The target is the ATP-binding sugar transporter from pro-phage family protein of Lysobacter.

Target sequence: MTSPFENMDDVLFETLGVVARIERDGGHTVRSLIMVRDGVERLGEFQQVIGRARHVVARNSEWVFRRGDEVTLDGRTQSVETLVRDDGLINEAILHG

Starting nanobody, numbered sequentially along the chain: QVQLVESGGGLVQAGGSLRLSCAASGRTSSIYVMGWFRQAPGKERESVAAIVLSDGITHYADSVKGRFTISRDNSKNTVYLQMNSLKPEDTAVYYCAALSLGNYNIFDRKMYWGQGTQVTVSS

Predicted starting complex, target first:
């Protein structure tokens, strides 16, 4: 079920996003369109690549990620490791698991 | 880097029709979405309609579905809002908006706005 059109970010997420289930503390659950970036390089202390991770982006009006949030996509559940940026309208987090 | 010029506003009787145009100029190749917002006196600006320029998929606010149609020209630099079955509550300043995506990084997205065009629907 799509959200009402209220702003241009809604159009971006409707077009480029995928539906995920997001859950916090085993309680509050939301279904939201989020953006997924796979294979994002993780950099170590010396700027070396130490691994790759999935990043997710959500609209702040829908969800602001925190460590420990569970994100389910295509039957796979991953946990939020950390929030990497938030511009007041959208936010990006790293998943692990 | 993007300029938007609206035209087509005016005074119209309830039940009538009006067609708004918005011409984009400047760095138009980066524009991903164009659309319309409106603001009535004493109210917050609200969405009306949007169109994705690459594939033509449209989005509408519930209050205008079935009455308003957004479309684009072949160049994808101009969008139109056909407003039919107009009501007094459609009275507002209508703003054209464009969203650009530099390098398809969503954190680099930018919004551009026109100066607005007045639409007044008399009863």
């Amino acid at each position: 079920m799509t959200s009402p059109f209220e702003n241009m970010d809604d159009v971006l997420f409707e077009t480029l996003g995928v539906v995920a289930r997001i859950e916090r503390d085993g309680g509050h659950t939301v279904r939201s369109l989020i953006m997924v970036r796979d294979g994002v390089e993780r950099l170590g202390e010396f700027q070396q690549v130490i691994g790759r991770a999935r990043h997710v982006v959500a609209r702040n009006s829908e969800w602001v990620f925190r460590r420990g949030d569970e994100v389910t996509l295509d039957g796979r559940t991953q946990s939020v490791e950390t929030l990497v940026r938030d511009d007041g309208l959208i936010n990006e987090a790293i998943l692990h698991g | 880097q993007v300029q938007l010029v609206e035209s087509g506003g005016g005074l119209v009787q309830a039940g009538g029709s009006l067609r708004l145009s918005c011409a984009a100029s400047g760095r138009t190749s980066s524009i991903y979405v164009m659309g319309w917002f409106r603001q009535a006196p004493g109210k917050e600006r609200e969405s009306v309609a949007a169109i994705v320029l690459s594939d033509g998929i449209t989005h509408y606010a519930d209050s205008v579905k079935g009455r308003f149609t957004i479309s684009r020209d072949n160049s994808k630099n101009t969008v139109y809002l056909q407003m039919n079955s107009l009501k007094p509550e459609d009275t507002a300043v209508y703003y054209c908006a464009a969203l650009s995506l530099g390098n398809y990084n969503i954190f680099d997205r930018k919004m551009y706005w026109g100066q607005g065009t007045q639409v007044t629907v008399s009863s």

All structures and effects described here come from computational predictions of the binding interface, not from measurements.

## Candidate 1

How does the nanobody fare with I106E and F107L in CDR3?

It ranks far lower, and no reliable pose emerges. In the parent, I106 rests against target L12, F13, M35, V57 and I90, while F107 spans target V57, R85, D87, I90, N91 and E92. A charge probably suits the first, oily patch poorly, and leucine may cover less of the second.

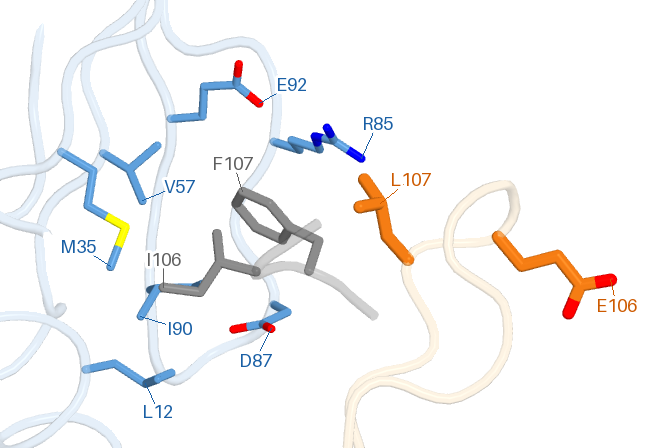
I106E and F107L are overlaid on the parent's pose near target L12, M35, R85 and I90, with old side chains gray, new ones orange and target residues blue. Only one of the repeated predictions is pictured each time, with dashes for its possible hydrogen bonds; the discussion ignores those that don't recur across predictions.

## Candidate 2

What do A97Y and F107V, both in CDR3, do?

Their predicted effect is strongly negative, with the complex left uncertain. The parent's A97 only grazes target M8, so tyrosine may lack room there. Valine, meanwhile, is probably too short to replace the broad ring of F107.

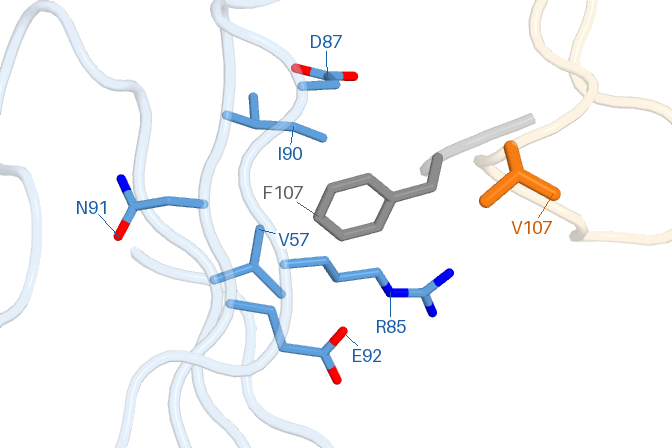
F107V is overlaid on the parent's pose beside target V57, R85, I90 and E92.

## Candidate 3

What follows from I106V and R109I in CDR3?

The pair is predicted to be very damaging, and no dependable pose is found. The parent's R109 lies against target I90 and forms salt bridges with target D9 and D87, which isoleucine cannot do. Valine also shortens the hydrophobic side chain at binder position 106.

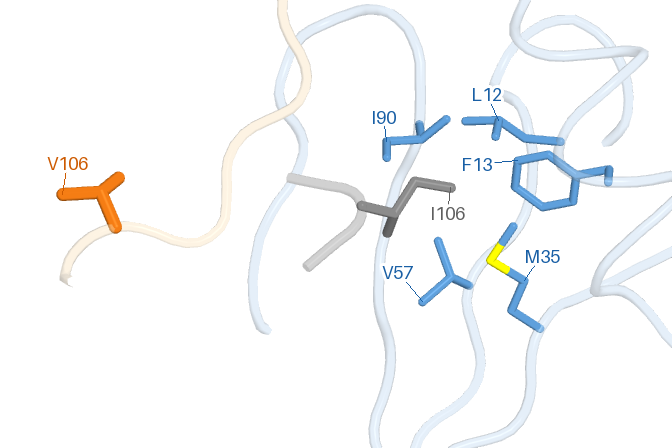
I106V is overlaid on the parent's pose among target L12, F13, M35, V57 and I90.

## Candidate 4

Where does Y32H in CDR1, with L53W in CDR2, rank?

It probably ranks lower. Binder Y32 covers L12, T15 and L16 on the target's helix, whereas the smaller, more polar histidine retains only L12. Neither residue at binder position 53 touches the target consistently, so reduced helix coverage is the likelier explanation.

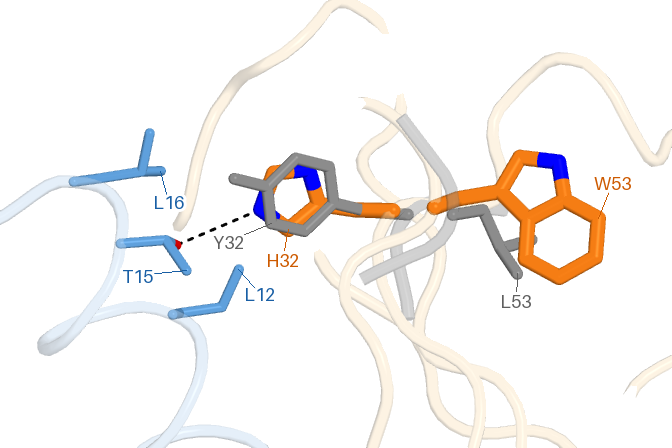
Y32H and L53W are shown with target L12, T15 and L16.

## Candidate 5

How does CDR3 respond to L99Y and F107T?

The candidate falls far below the parent and cannot be placed reliably. Binder L99 normally meets target M8 and L12, where tyrosine may be too bulky. Threonine replaces the aromatic surface of F107 with a small polar group, so either change could be responsible.

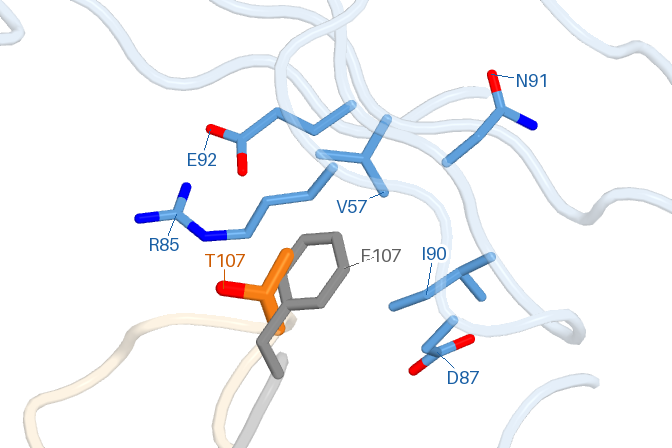
F107T is shown with target V57, R85, D87, I90 and E92.

## Candidate 6

What is the effect of G35L in CDR1 with I106L in CDR3?

The predicted effect is positive, and this becomes the parent. Binder G35 only brushed target M8, but leucine reaches target V11. Binder L106 keeps target L12, M35 and V57 while giving up F13 and I90.

The pose shifts too. Binder V33 moves from target M8 and V11 to T15 and L16, binder V52 gains target L16, and binder Y32 loses target L12. The hydrophobic surfaces may fit better this way, though neither change is tested alone.

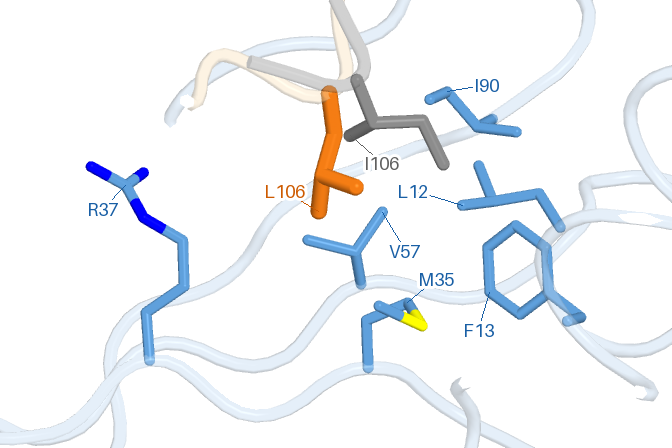
I106L is shown among target L12, F13, M35, V57 and I90.

## Candidate 7

What happens when CDR3 takes L99K and R109K?

The ranking drops sharply, with no trustworthy pose. Lysine at binder position 99 brings a charge to the spot where leucine meets target M8, V11 and L12. R109K preserves charge, but lysine may be less able than arginine's branched tip to bridge both target D9 and D87.

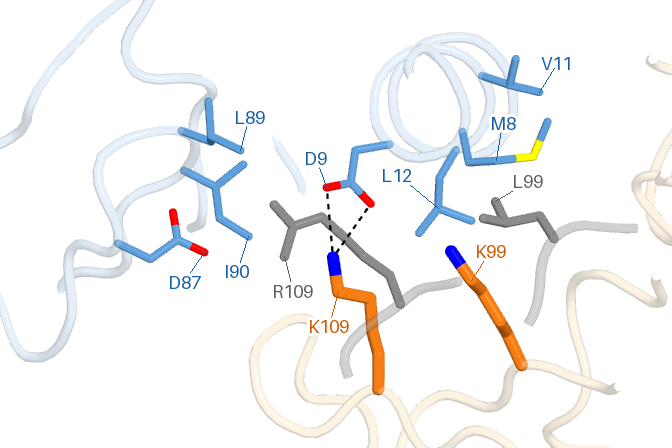
L99K and R109K are shown with target M8, D9, V11, L12 and D87.

## Candidate 8

How do V52P in CDR2 and F107T in CDR3 compare with the parent?

They rank much lower. Binder V52 contacts target T15 and L16, while proline merely skims L16. Binder T107 holds on to target R85 but loses D87, I90, N91 and E92. Nearby, binder L106 loses target L12, and binder R109 no longer nestles against target D9. This suggests that the phenylalanine also helps seat its neighbors.

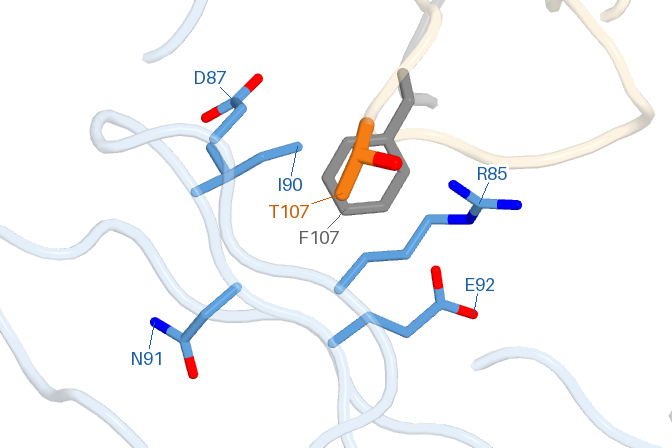
F107T is shown against target R85, D87, I90, N91 and E92.

## Candidate 9

What comes of H59L in CDR2 and F107E in CDR3?

The combination is predicted to be highly damaging and yields no convincing pose. Leucine replaces a histidine that touches target F5 and T15. Glutamate at binder position 107 could in principle pair with target R85, but it gives up the ring and brings negative charge near target D87 and E92.

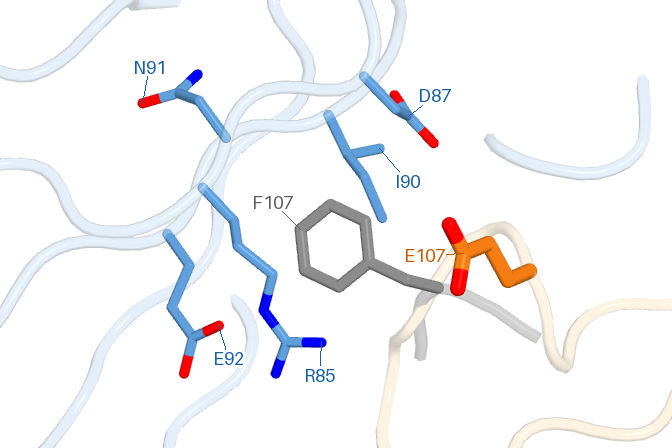
F107E is overlaid on the parent's pose near target R85, D87, I90 and E92.

## Candidate 10

Where do N105Y, L106V and R109L in CDR3 leave the design?

It ranks far lower, and its placement is unresolved. The parent's N105 has only a glancing contact with target R85. The clearer suspects are valine's shorter reach toward target L12, M35 and V57, and leucine's inability to replace the salt bridges of binder R109.

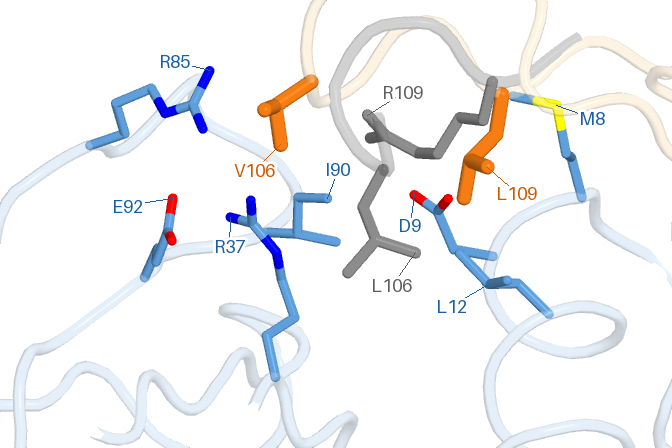
L106V and R109L are overlaid on the parent's pose near target D9, L12 and I90.

## Candidate 11

What if L35G and L106I restore the starting residues while CDR3 also takes L101I?

The predicted effect is strongly negative. Binder position 35 loses target V11, position 106 regains target F13 and I90 but loses V57, and position 101 still meets target L12. As the pose shifts, binder Y32 gains target L12, T15 and L16, while binder V33 loses T15 and L16 and binder V52 loses L16.

The contacts alone do not explain so large a drop, although its direction agrees with candidate 6.

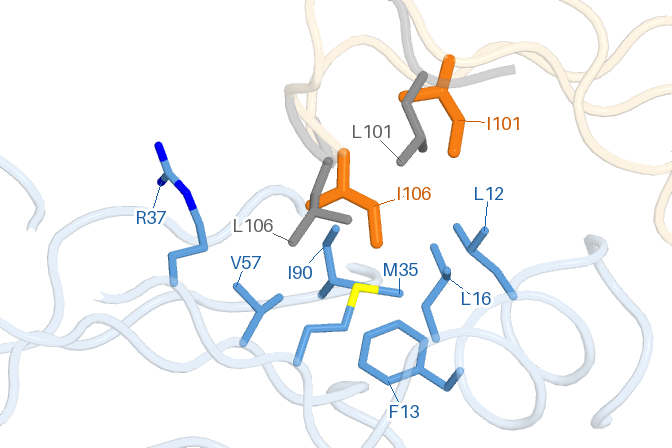
L101I and L106I are shown with target L12, F13, M35, V57 and I90.

## Candidate 12

How does V33P in CDR1 fare alongside L101I and R109F in CDR3?

This candidate ranks well below the parent, by a wide margin, and adopts a different pose. Binder P33 keeps target L16 but loses T15, and binder position 101 moves from target L12 to R37. Binder F109 retains only target I90. The missing salt bridges to target D9 and D87 plausibly matter, though the rearrangement obscures each change's share.

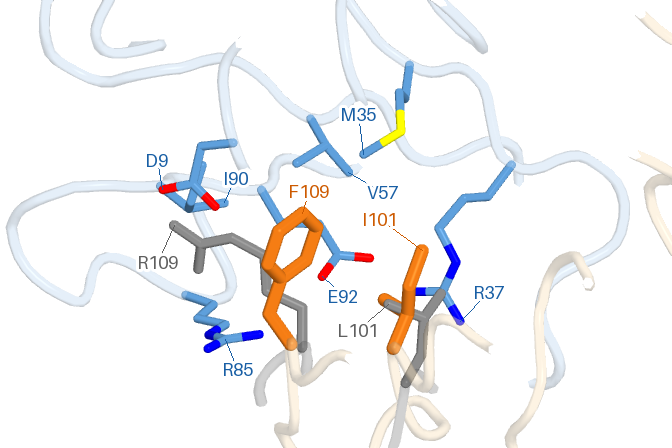
R109F and L101I are shown with the parent overlaid on the new pose, near target D9, R37 and I90.

## Candidate 13

What do L101I and N105D in CDR3 do together?

They are predicted to be advantageous, and both carry forward. Binder N105 scarcely reached target R85, whereas aspartate forms a salt bridge with it. Binder I101 only brushes target L12 and L16, where leucine sat firmly against L12. The new charge pair is therefore the likelier source of the gain, although it is not isolated.

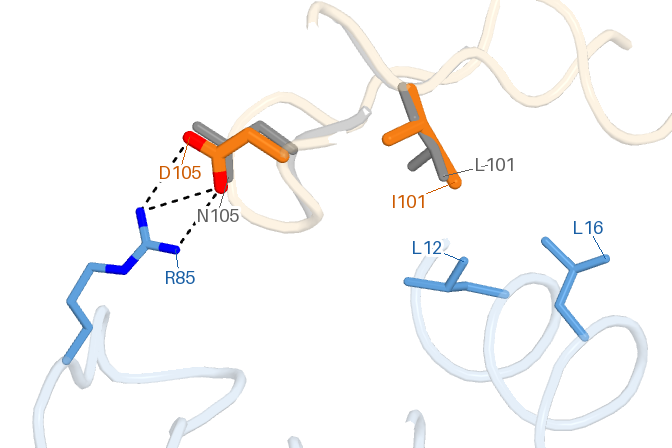
L101I and N105D are shown with target L12, L16 and R85.

## Candidate 14

How does the new parent take F107L and R109W in CDR3?

Its ranking falls steeply, and no credible pose remains. Leucine removes the ring lying across target R85, I90 and their neighbors. Tryptophan is large but uncharged, so it cannot reproduce the pairing of binder R109 with target D9 and D87.

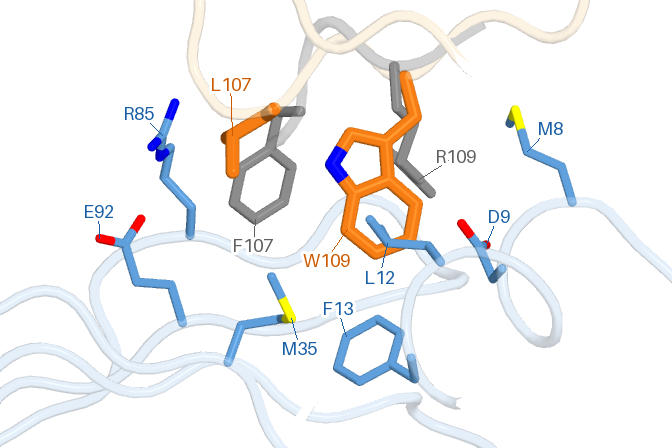
F107L and R109W are overlaid on the parent's pose near target M8, D9, R85 and E92.

## Candidate 15

What results from L35G in CDR1 with V52S and S54I in CDR2?

The candidate ranks higher and becomes the parent. Binder S52 gives up valine's contact with target L16 but hydrogen-bonds to target T15. Binder I54 also meets T15, where serine had no stable contact. Glycine at binder position 35 surrenders target F5 and V11, only grazing M8.

In the shifted pose, binder V33 returns from target T15 and L16 to M8 and V11, binder Y32 regains target L12, and binder S47 loses target F5. The closer fit around T15 may explain the gain, and leucine at binder position 35 appears dispensable in this setting.

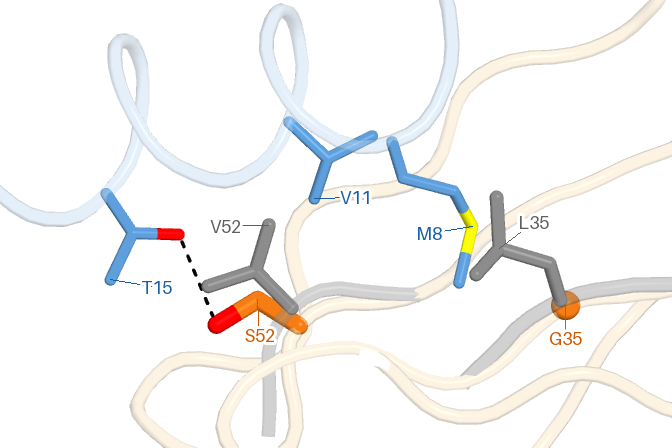
V52S and L35G are shown with the parent overlaid on the new pose, beside target M8, V11 and T15.

## Candidate 16

What is predicted for S52H in CDR2 with L99G in CDR3?

The effect is large and negative. Binder H52 meets target V11 and loses serine's hydrogen bond to T15. Binder G99 hardly reaches target M8, where leucine covered F5, M8 and L12. The pose shifts, with binder Y32 leaving target L16 for M8 and V11, and binder V33 leaving M8 and L12 for F5. Both a polar anchor and hydrophobic filling seem to be lost.

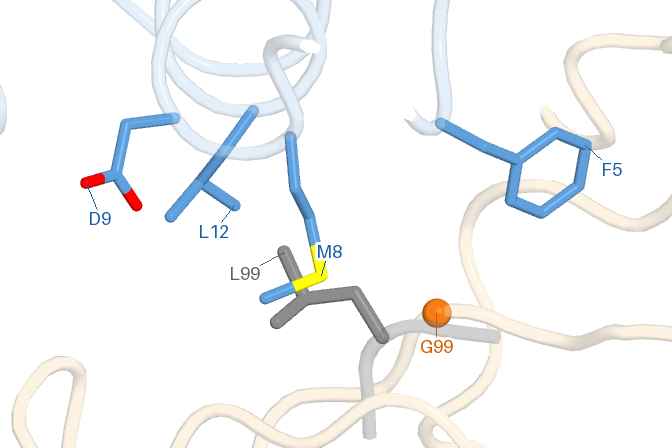
L99G is shown with target F5, M8, D9 and L12.

## Candidate 17

How do L99I, I101L and D105N in CDR3 rank?

They come out far lower. Binder I99 keeps target F5 and M8 but loses L12, which binder position 101 continues to touch. At binder position 105, the salt bridge to target R85 becomes a hydrogen bond. Binder L106 gains target L12 and F13, evidently without compensating. The result fits a preference for aspartate at 105, though isoleucine's branching at 99 may also contribute.

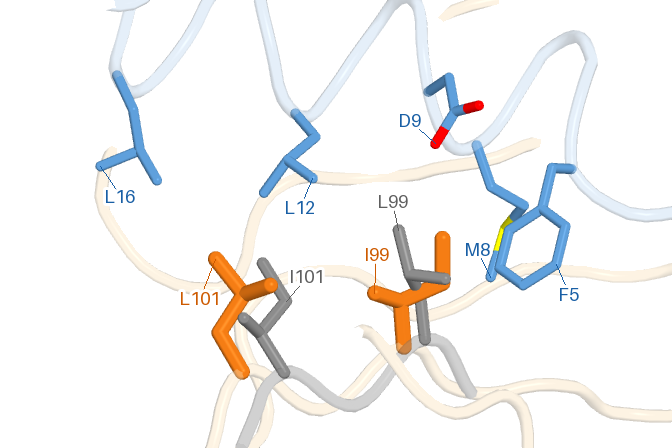
L99I and I101L are shown with target F5, M8, L12 and L16.

## Candidate 18

What happens with G35Y in CDR1 and D55F in CDR2?

The pair is predicted to be severely damaging. Binder Y35 contacts target M8 and V11 and hydrogen-bonds to the M8 backbone. However, binder F55 trades aspartate's hydrogen bond to target T15 for contact with L16. Binder V33, F37 and E44 also lose target M8, P4 and M1, respectively. Tyrosine may crowd its neighbors, or the lost bond to T15 may outweigh the additions.

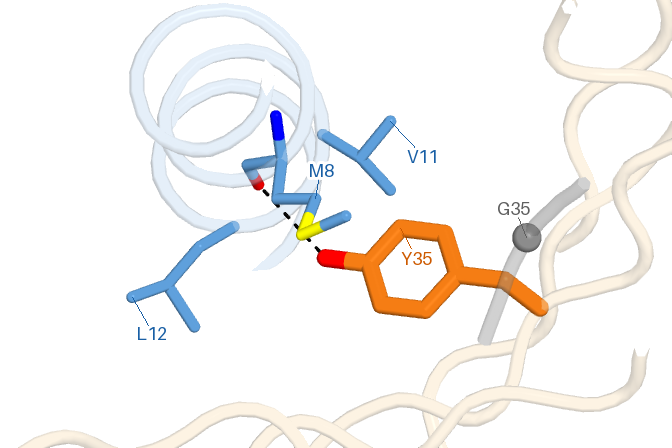
G35Y is shown with target M8, V11 and L12.

## What the target wants

The best design is candidate 15, which ranks far above the start and has a confidently predicted interface. It carries V52S, S54I, L101I, N105D and I106L, with glycine restored at position 35.

Its sequence is: QVQLVESGGGLVQAGGSLRLSCAASGRTSSIYVMGWFRQAPGKERESVAAISLIDGITHYADSVKGRFTISRDNSKNTVYLQMNSLKPEDTAVYYCAALSIGNYDLFDRKMYWGQGTQVTVSS

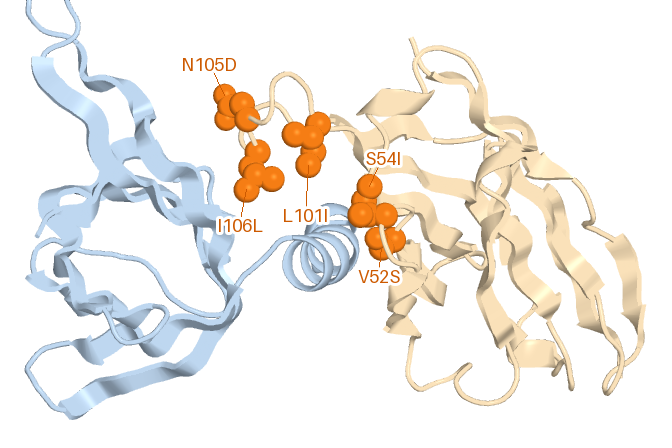
The whole final complex shows the target in pale blue, the binder in pale orange and the side chains that differ from the start as orange spheres.

Because changes always come in groups, preferences at single positions are inferences. The predictions favor hydrophobic coverage of the target's helix at F5, M8, V11, L12 and L16, shared among binder Y32, V33, L99 and I101. Around target T15, they favor small hydrogen-bonding side chains, binder S52 and D55, with I54 alongside.

On the target's strands, they favor leucine at binder position 106 against M35 and V57, and phenylalanine at 107 across R85, I90 and their neighbors. They also favor complementary charges, with binder D105 facing target R85 and binder R109 facing target D9 and D87.

The main thing to avoid is replacing binder L99, F107 or R109, since every candidate that does so ranks far lower, even with similar side chains. The predictions also argue against charges on the hydrophobic patches and against swapping the partners of target T15 for bulky rings.